User: The target is the ATP-cone domain of 2-phosphoglycerate kinase from Methanopyrus kandleri.

Target sequence: RRIRVKSRHYEMPFSRGVLARSLTAIGVEPHKAYEIALKIKEELQDEGIEEISTDELADIIRTKLEEIDETLAERYELWRRIKKREE

Starting nanobody, numbered sequentially along the chain: QVQLQESGGGLVQPGGSLRLSCAASGFTISSGAYYWVRQAPEKGLEWVSTILTRLGIVYYKDSVKGRFTVSRDNAKNTLYLQMNSLKPEDAAQYYCAKADRVRIVGGIATAELDYRGQGTQVTVSS

In silico complex, binder last:
Amino acid sequence: RRIRVKSRHYEMPFSRGVLARSLTAIGVEPHKAYEIALKIKEELQDEGIEEISTDELADIIRTKLEEIDETLAERYELWRRIKKREE
Amino acid sequence: QVQLQESGGGLVQPGGSLRLSCAASGFTISSGAYYWVRQAPEKGLEWVSTILTRLGIVYYKDSVKGRFTVSRDNAKNTLYLQMNSLKPEDAAQYYCAKADRVRIVGGIATAELDYRGQGTQVTVSS
Repeated sequence: RRIRVKSRHYEMPFSRGVLARSLTAIGVEPHKAYEIALKIKEELQDEGIEEISTDELADIIRTKLEEIDETLAERYELWRRIKKREE
Repeated sequence: QVQLQESGGGLVQPGGSLRLSCAASGFTISSGAYYWVRQAPEKGLEWVSTILTRLGIVYYKDSVKGRFTVSRDNAKNTLYLQMNSLKPEDAAQYYCAKADRVRIVGGIATAELDYRGQGTQVTVSS
């Protein structure tokens, strides 16, 4: 089952690789980043989500990172704001 | 047999409170997307809230934010809708529903409802 990620300007499939890359950009070790991305994908699938906006997905990711390490969640939020500015 | 049963409706005055229950049987509510929707006479179904029970995240219709709270008790396999500061426009038949094909855009959760209960009536006297 595919999950679509939608912004105001694009729609693309959810990618564990894209998410894992974002996590490595904020300092998560690559193997751990893939584990986190897989877990998030599985949780979204367990909820029956087939489409989610980028902002709402980012909120979910931040929430999951808080469960692991509050500092990671803060770094992710900052990275997300910088990336959103570049759009 | 998969079933949802709503209860807790009644008559309240404006500004009053009610707590609705949604008891599930035949499946566990520990994961999934669950909706509270409502229907007033001669109106279509109106979305009120969605809880993603695995993720622990709740989305609310703007007009009920700050007044309504969704919670759950996994041991009782039951969802709750606490409704405070009730207004005449909140009067409706309230349903809980299990959903699939969930779409979350702009803080709004839409979905195809797999099944729902028979509903419970909330009446707000003016």

Model: All structures and binding effects discussed here are computed, not measured.

User: How does the variant with binder mutations L55K, I57Y and R103H compare with our starting baseline in affinity?

Model: It is predicted to fall far short. In the baseline, binder L55 rests against target E43, E47 and I60, binder I57 touches I60 too, and binder R103 forms a salt bridge with target E50. The variant has no reliable pose. Losing hydrophobic fit and a charge pair could both hurt, but the effects cannot be separated.

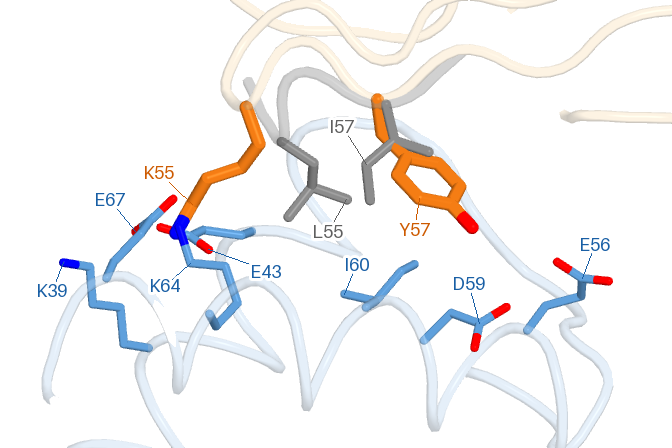
L55K and I57Y are overlaid on the earlier pose near target E43 and I60, with old side chains gray, new ones orange and target residues blue. In every panel, a dashed line is a polar contact in that particular model; the discussion ignores those that don't recur across predictions.

User: Where does the L52R, R103K and I104W variant stand?

Model: Far behind the baseline in predicted binding. Binder L52 originally contacts target E47, R103 pairs with target E50, and I104 nestles against target I49, I52 and E56. No dependable placement emerges afterward. Lysine preserves the charge, so the two enlarged side chains are plausible, though unproven, culprits.

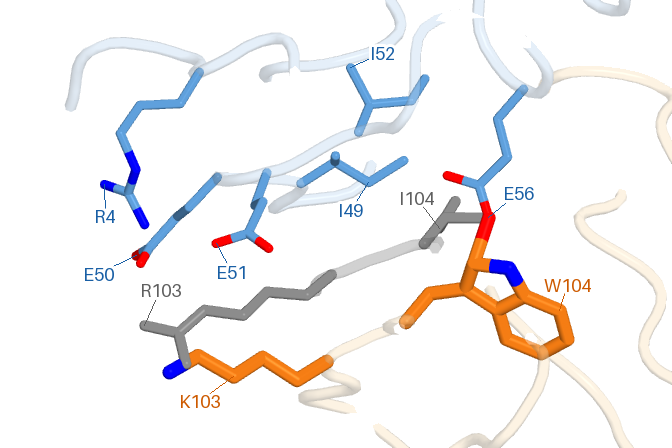
I104W and R103K are shown with target I49, E50, E51 and I52.

User: Does V102H weaken the interaction?

Model: Yes, the predicted interaction weakens. Binder V102, in CDR3, makes backbone-to-backbone hydrogen bonds with target G48, E50 and E51 while lying against G48 and I49. The variant's pose is uncertain, but a larger, polar ring may fit poorly where the backbones come so close.

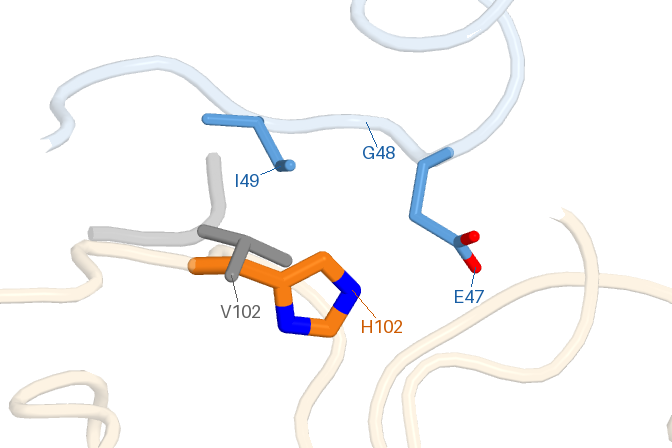
V102H is shown beside target E47, G48 and I49.

User: How does the T53R, R54W and R101S variant compare?

Model: Its predicted affinity falls short of the baseline. Beforehand, binder T53 grazes target E47, R54 leans on target E43 and E47, and R101 forms a salt bridge with target E50. The new contacts are unresolved. Removing two arginines from this acidic surface may cost more than adding one elsewhere repays.

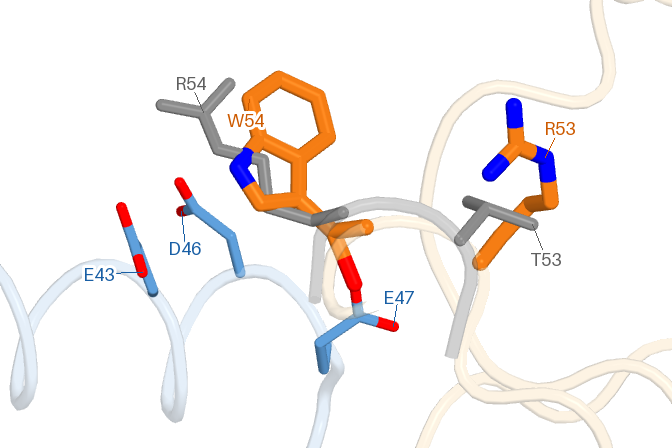
R54W and T53R appear with target E43, D46 and E47.

User: Where do T53G and G106K leave the binder?

Model: Behind the baseline, as modelled. Binder T53 only brushes target E47, and G106 only brushes target S53 and E56. With such faint starting contacts and no trustworthy new pose, the decline is unexplained.

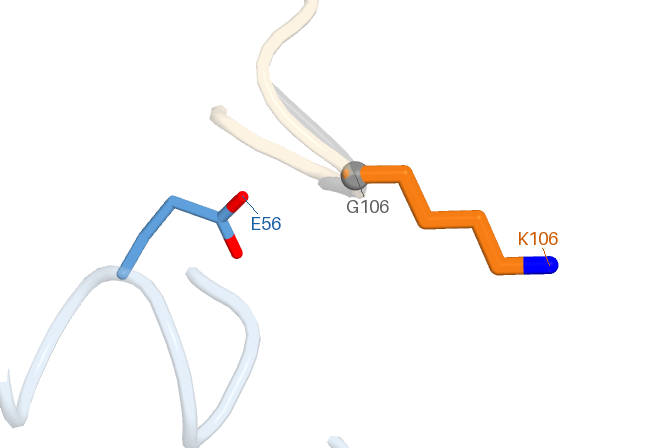
G106K is shown near target E56.

User: Does T53G alone weaken the interaction?

Model: No, predicted binding is essentially unaffected, and the mutation is not kept. Binder G53 gains a backbone hydrogen bond to target E47, and binder L52 reaches target I49, without net benefit. The preceding loss therefore seems to involve G106K, alone or in that pairing.

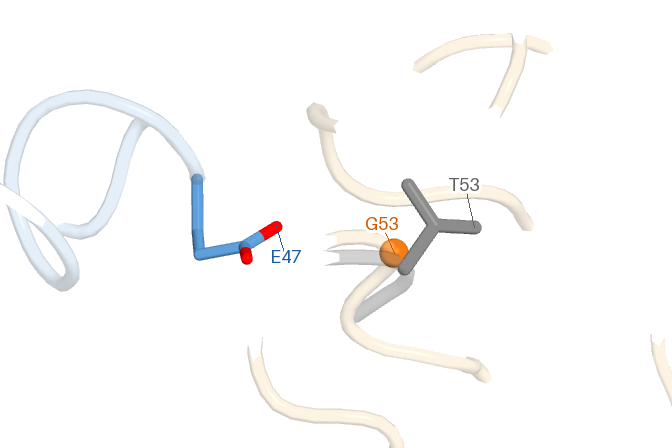
T53G is shown beside target E47.

User: How does the R54Y, Y59D and D100N variant compare?

Model: It falls far below the baseline in computed affinity. Originally, binder R54 contacts target E43 and E47, Y59 skims target E56 and I60, and D100 forms a salt bridge with target R1. The variant cannot be placed reliably. Each mutation could worsen the charge match, including by putting aspartate near target E56.

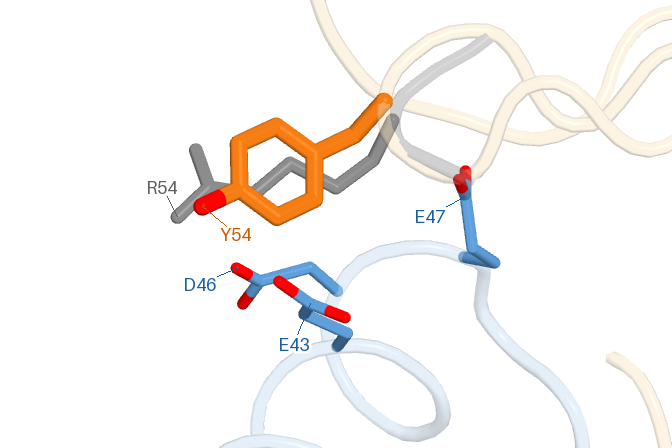
R54Y is overlaid on the earlier pose near target E43, D46 and E47.

User: Where does A33N with V102R stand?

Model: Far behind the baseline in the predictions. Binder A33 has little contact with target E47, whereas V102 sits against the target loop at G48 and I49. No clear pose results. Like histidine, arginine may be too large for position 102, although A33N could contribute.

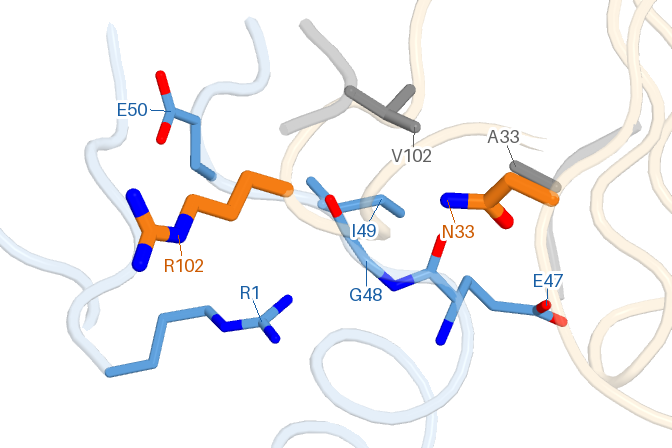
V102R and A33N are overlaid on the earlier pose near target E47, G48 and I49.

User: Does R54Y by itself weaken the interaction?

Model: Yes, it is predicted to weaken it greatly. Binder R54 lies along target E43 and E47, with a backbone hydrogen bond to E47, while the tyrosine variant finds no settled position. A neutral ring probably suits this acidic helix less than a long, positive side chain. This mutation alone could account for the earlier loss with Y59D and D100N.

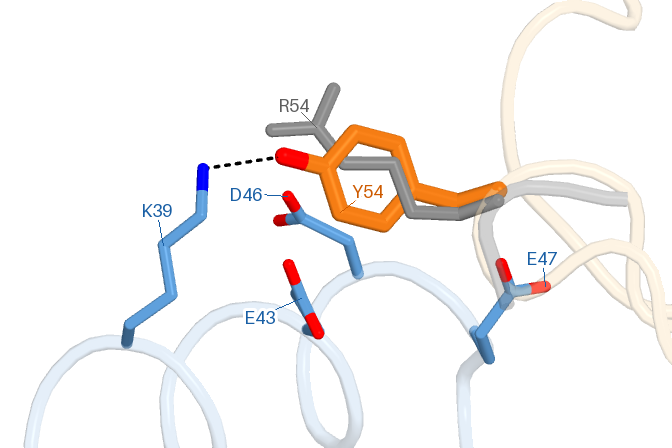
R54Y appears with target K39, E43, D46 and E47.

User: How does S31K compare with the baseline?

Model: It is predicted to outperform it and becomes the new baseline. Binder S31, in CDR1, scarcely reaches target D46 and E47. Lysine rests against D46 and forms a salt bridge with it, so added reach and complementary charge probably explain the gain.

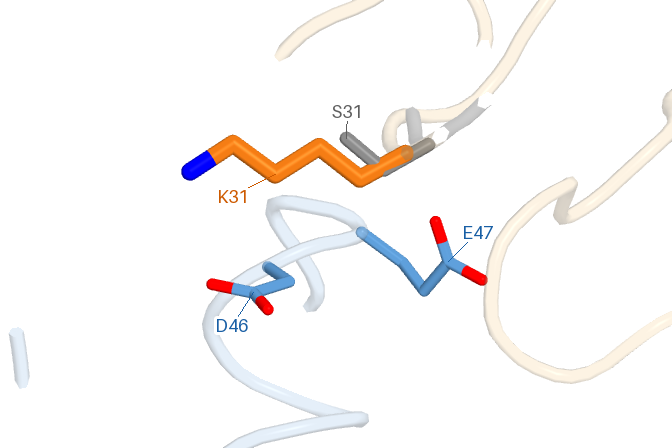
S31K is shown beside target D46 and E47.

User: Where does the R54K and L55K variant stand?

Model: Far behind the new baseline in expected affinity. Binder R54 now contacts target E43 and forms a salt bridge with target D46, while binder L55 covers target E43, E47 and I60. The variant's placement is uncertain. Positive charge alone seems insufficient: arginine's broad hydrogen-bonding tip, leucine's hydrophobic surface or both may matter.

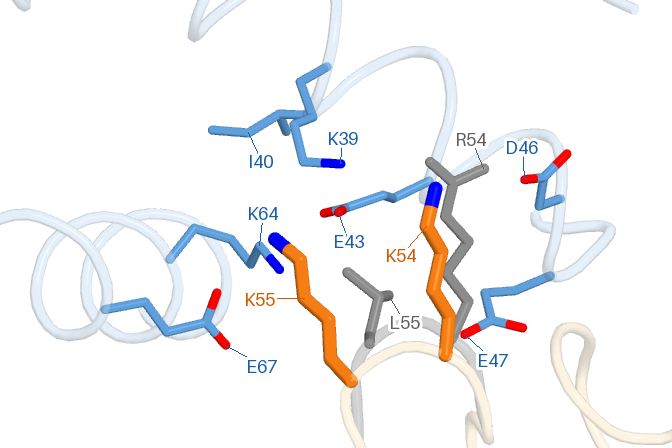
R54K and L55K are overlaid on the earlier pose near target E43, D46, E47 and K64.

User: Do T53R and Y59R weaken the interaction?

Model: Yes, modelled binding weakens sharply. Binder R53 keeps the backbone hydrogen bond that T53 makes to target E47 in this baseline, and R59 turns a marginal contact with target E56 into a salt bridge. Binder L55 and I57 also gain contacts with target K64 and T63, respectively. However, the salt bridges from binder K31 to target D46 and binder D100 to target R1 disappear, which may outweigh those gains.

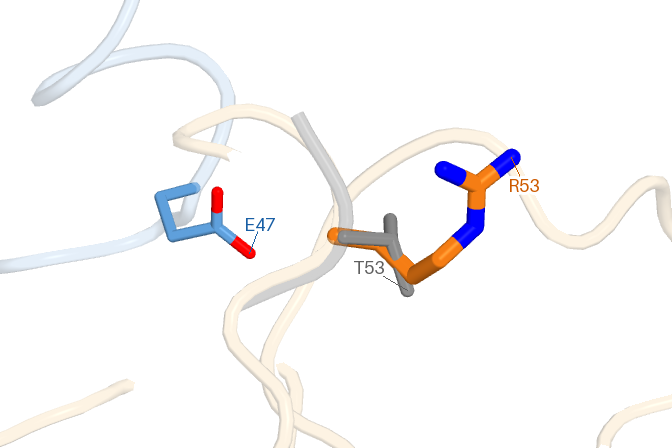
T53R is shown beside target E47.

User: How does V102R with V105R compare?

Model: It falls far short of the baseline's predicted affinity. Binder V102 pairs with the target backbone, while V105 hardly meets target E51 and S53. The variant has no convincing pose. V105R may share responsibility, but a larger residue at 102 again accompanies a loss.

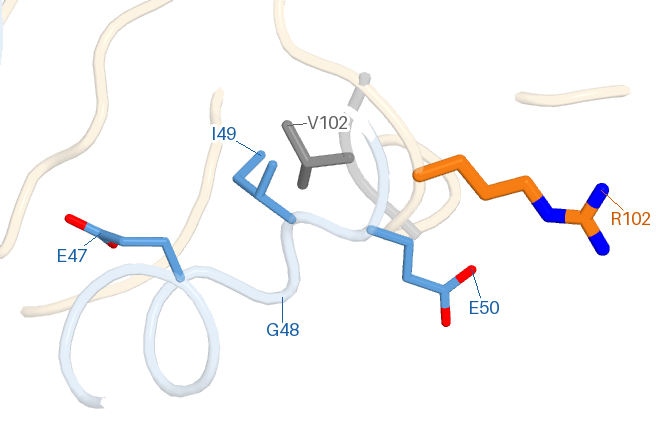
V102R appears with target E47, G48, I49 and E50.

User: Where does the I29L and V58I variant stand?

Model: Ahead in predicted binding, so both mutations join S31K in the baseline. Neither binder position touches the target consistently, before or after, so direct contacts do not explain the gain. These conservative swaps might adjust how CDR1 and CDR2 sit.

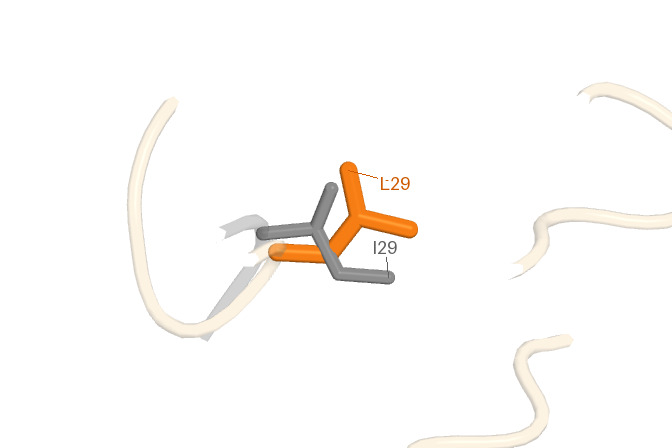
I29L is shown with no target residue close enough to draw.

User: Do K31S and R103K weaken the interaction?

Model: Yes, the computed interaction is weaker. Binder position 31 touches target D46 with either residue. Binder K103 stays against target E51 but lacks the salt bridge R103 makes there in this baseline, and binder G32 loses a backbone hydrogen bond with target D46. Either mutation could be responsible.

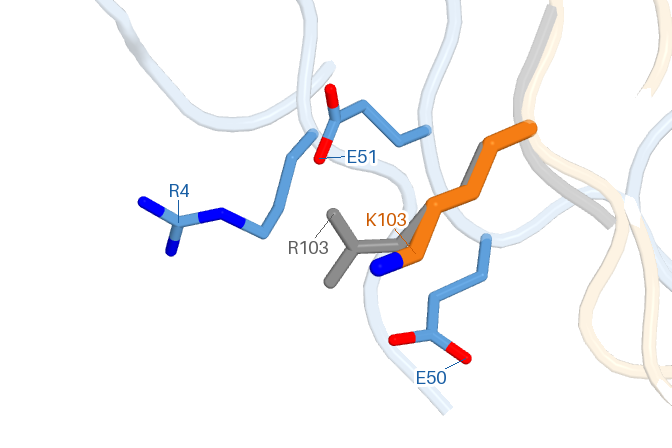
R103K appears with target R4, E50 and E51.

User: How does K31S alone compare?

Model: It also falls short in predicted affinity, so R103K need not be the cause of the previous loss. Both K31 and S31 of the binder contact target D46, and lysine shows no salt bridge in this baseline. Its general attraction to the acidic patch may help, but the contacts do not settle that.

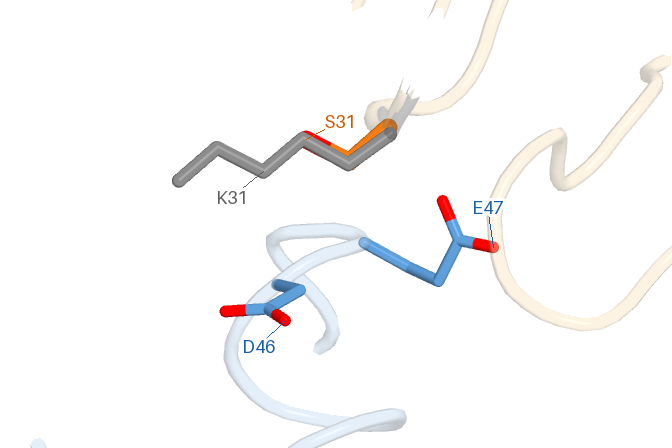
K31S is shown beside target D46 and E47.

User: Where does L52H stand?

Model: Far behind the baseline, by prediction. Binder L52 presses against target E47, and the histidine variant lacks a credible pose. Leucine may fit the nonpolar stretch of the glutamate side chain in a way that a rigid, polar ring cannot.

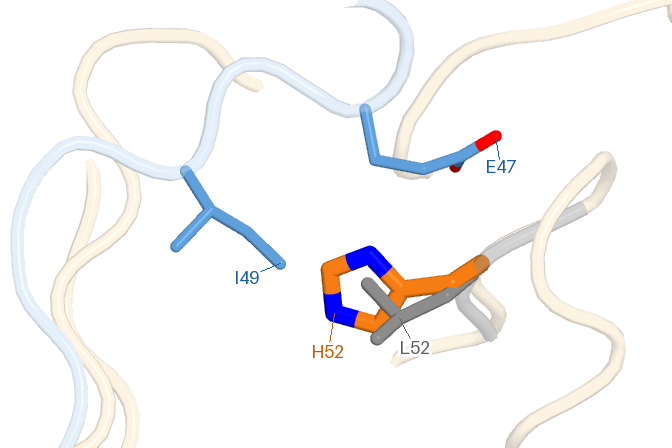
L52H is shown near target E47 and I49.

User: Do K31S, V105L and G106K together weaken the interaction?

Model: No, the predicted interaction tightens, and this variant becomes the baseline. Binder V105 only skirts target E51 and S53, whereas L105 settles against target I52 and E56. Binder K106 lightly touches target E56 and D59, much as glycine brushes S53 and E56, and binder I57 gains contact with target T63. Meanwhile, binder S31 largely lets go of target D46, binder G32 and R101 lose backbone hydrogen bonds, and binder I104 leaves target I49.

Leucine's longer hydrophobic reach is a plausible cause, since K31S alone and G106K with T53G both fare worse on earlier baselines. Still, no variant isolates V105L.

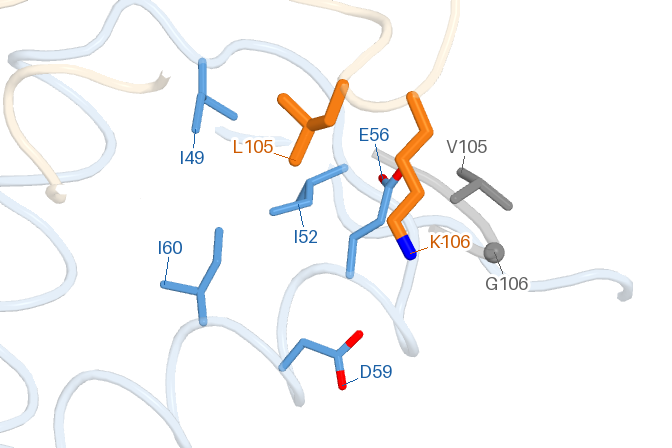
V105L and G106K appear near target I52, E56 and D59, with the old binder overlaid on the new pose.

User: How does the L52Y, I57H and K106Y variant compare?

Model: It is predicted to fall far short of the baseline. Beforehand, binder L52 meets target E47, I57 lies against target I60 and T63, and K106 grazes target E56 and D59. The new arrangement is unresolved. Rings may disrupt the aliphatic fit, consistent with L52H, but their individual effects are unknown.

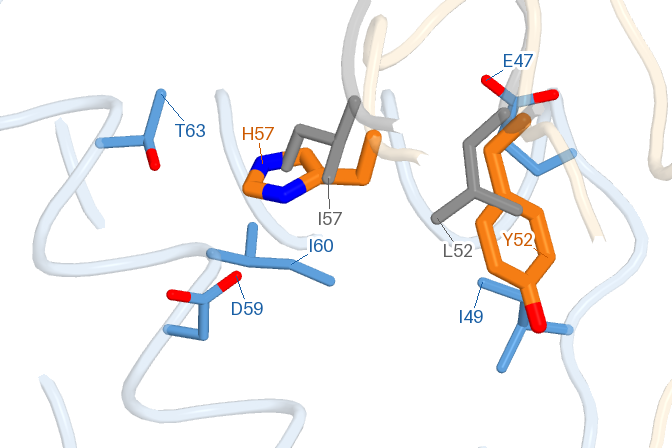
I57H and L52Y appear with target E47, I49, I60 and T63.

User: Which design is best overall?

Model: The one carrying I29L, V58I, V105L and G106K, with position 31 back to serine. Its predicted binding is far better than the starting nanobody's, with moderate confidence in the modelled interface.

Final sequence: QVQLQESGGGLVQPGGSLRLSCAASGFTLSSGAYYWVRQAPEKGLEWVSTILTRLGIIYYKDSVKGRFTVSRDNAKNTLYLQMNSLKPEDAAQYYCAKADRVRILKGIATAELDYRGQGTQVTVSS

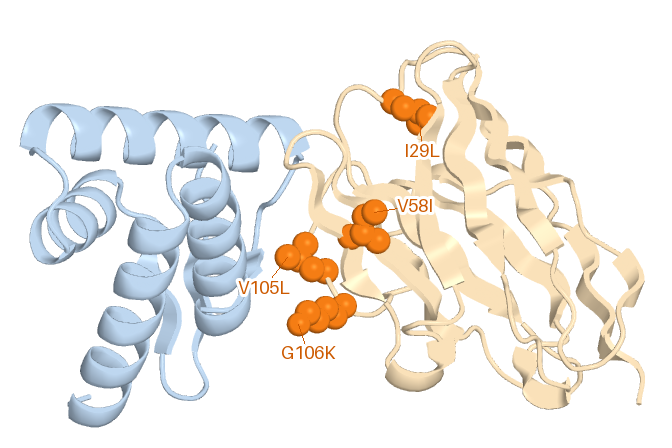
The final complex shows the target in pale blue and the binder in pale orange, with side chains that differ from the start as orange spheres.

User: What does this target want from a binder?

Model: The predictions favor well-placed arginines alongside aliphatic side chains. In CDR2, binder R54 pairs with target E43 and D46, while binder L52, L55 and I57 cover the helical surface around target E47, I60 and T63. Binder G32 and residues 53 to 55 hold target E47 through backbone hydrogen bonds.

In CDR3, they favor a compact V102 for backbone pairing with target G48, E50 and E51, flanked by binder R101 and R103 for salt bridges to those glutamates. Binder L105 adds packing against target I52 and E56, though its benefit is seen only in combination, as is that of binder L29 and I58.

The clearest things to avoid are tyrosine at binder position 54, histidine at 52 and large polar residues at 102. Lysine at 55 and rings at 57 are suspect from combined mutations only. Although the site is acidic, extra positive charge does not reliably improve predicted binding, especially when existing contacts are lost.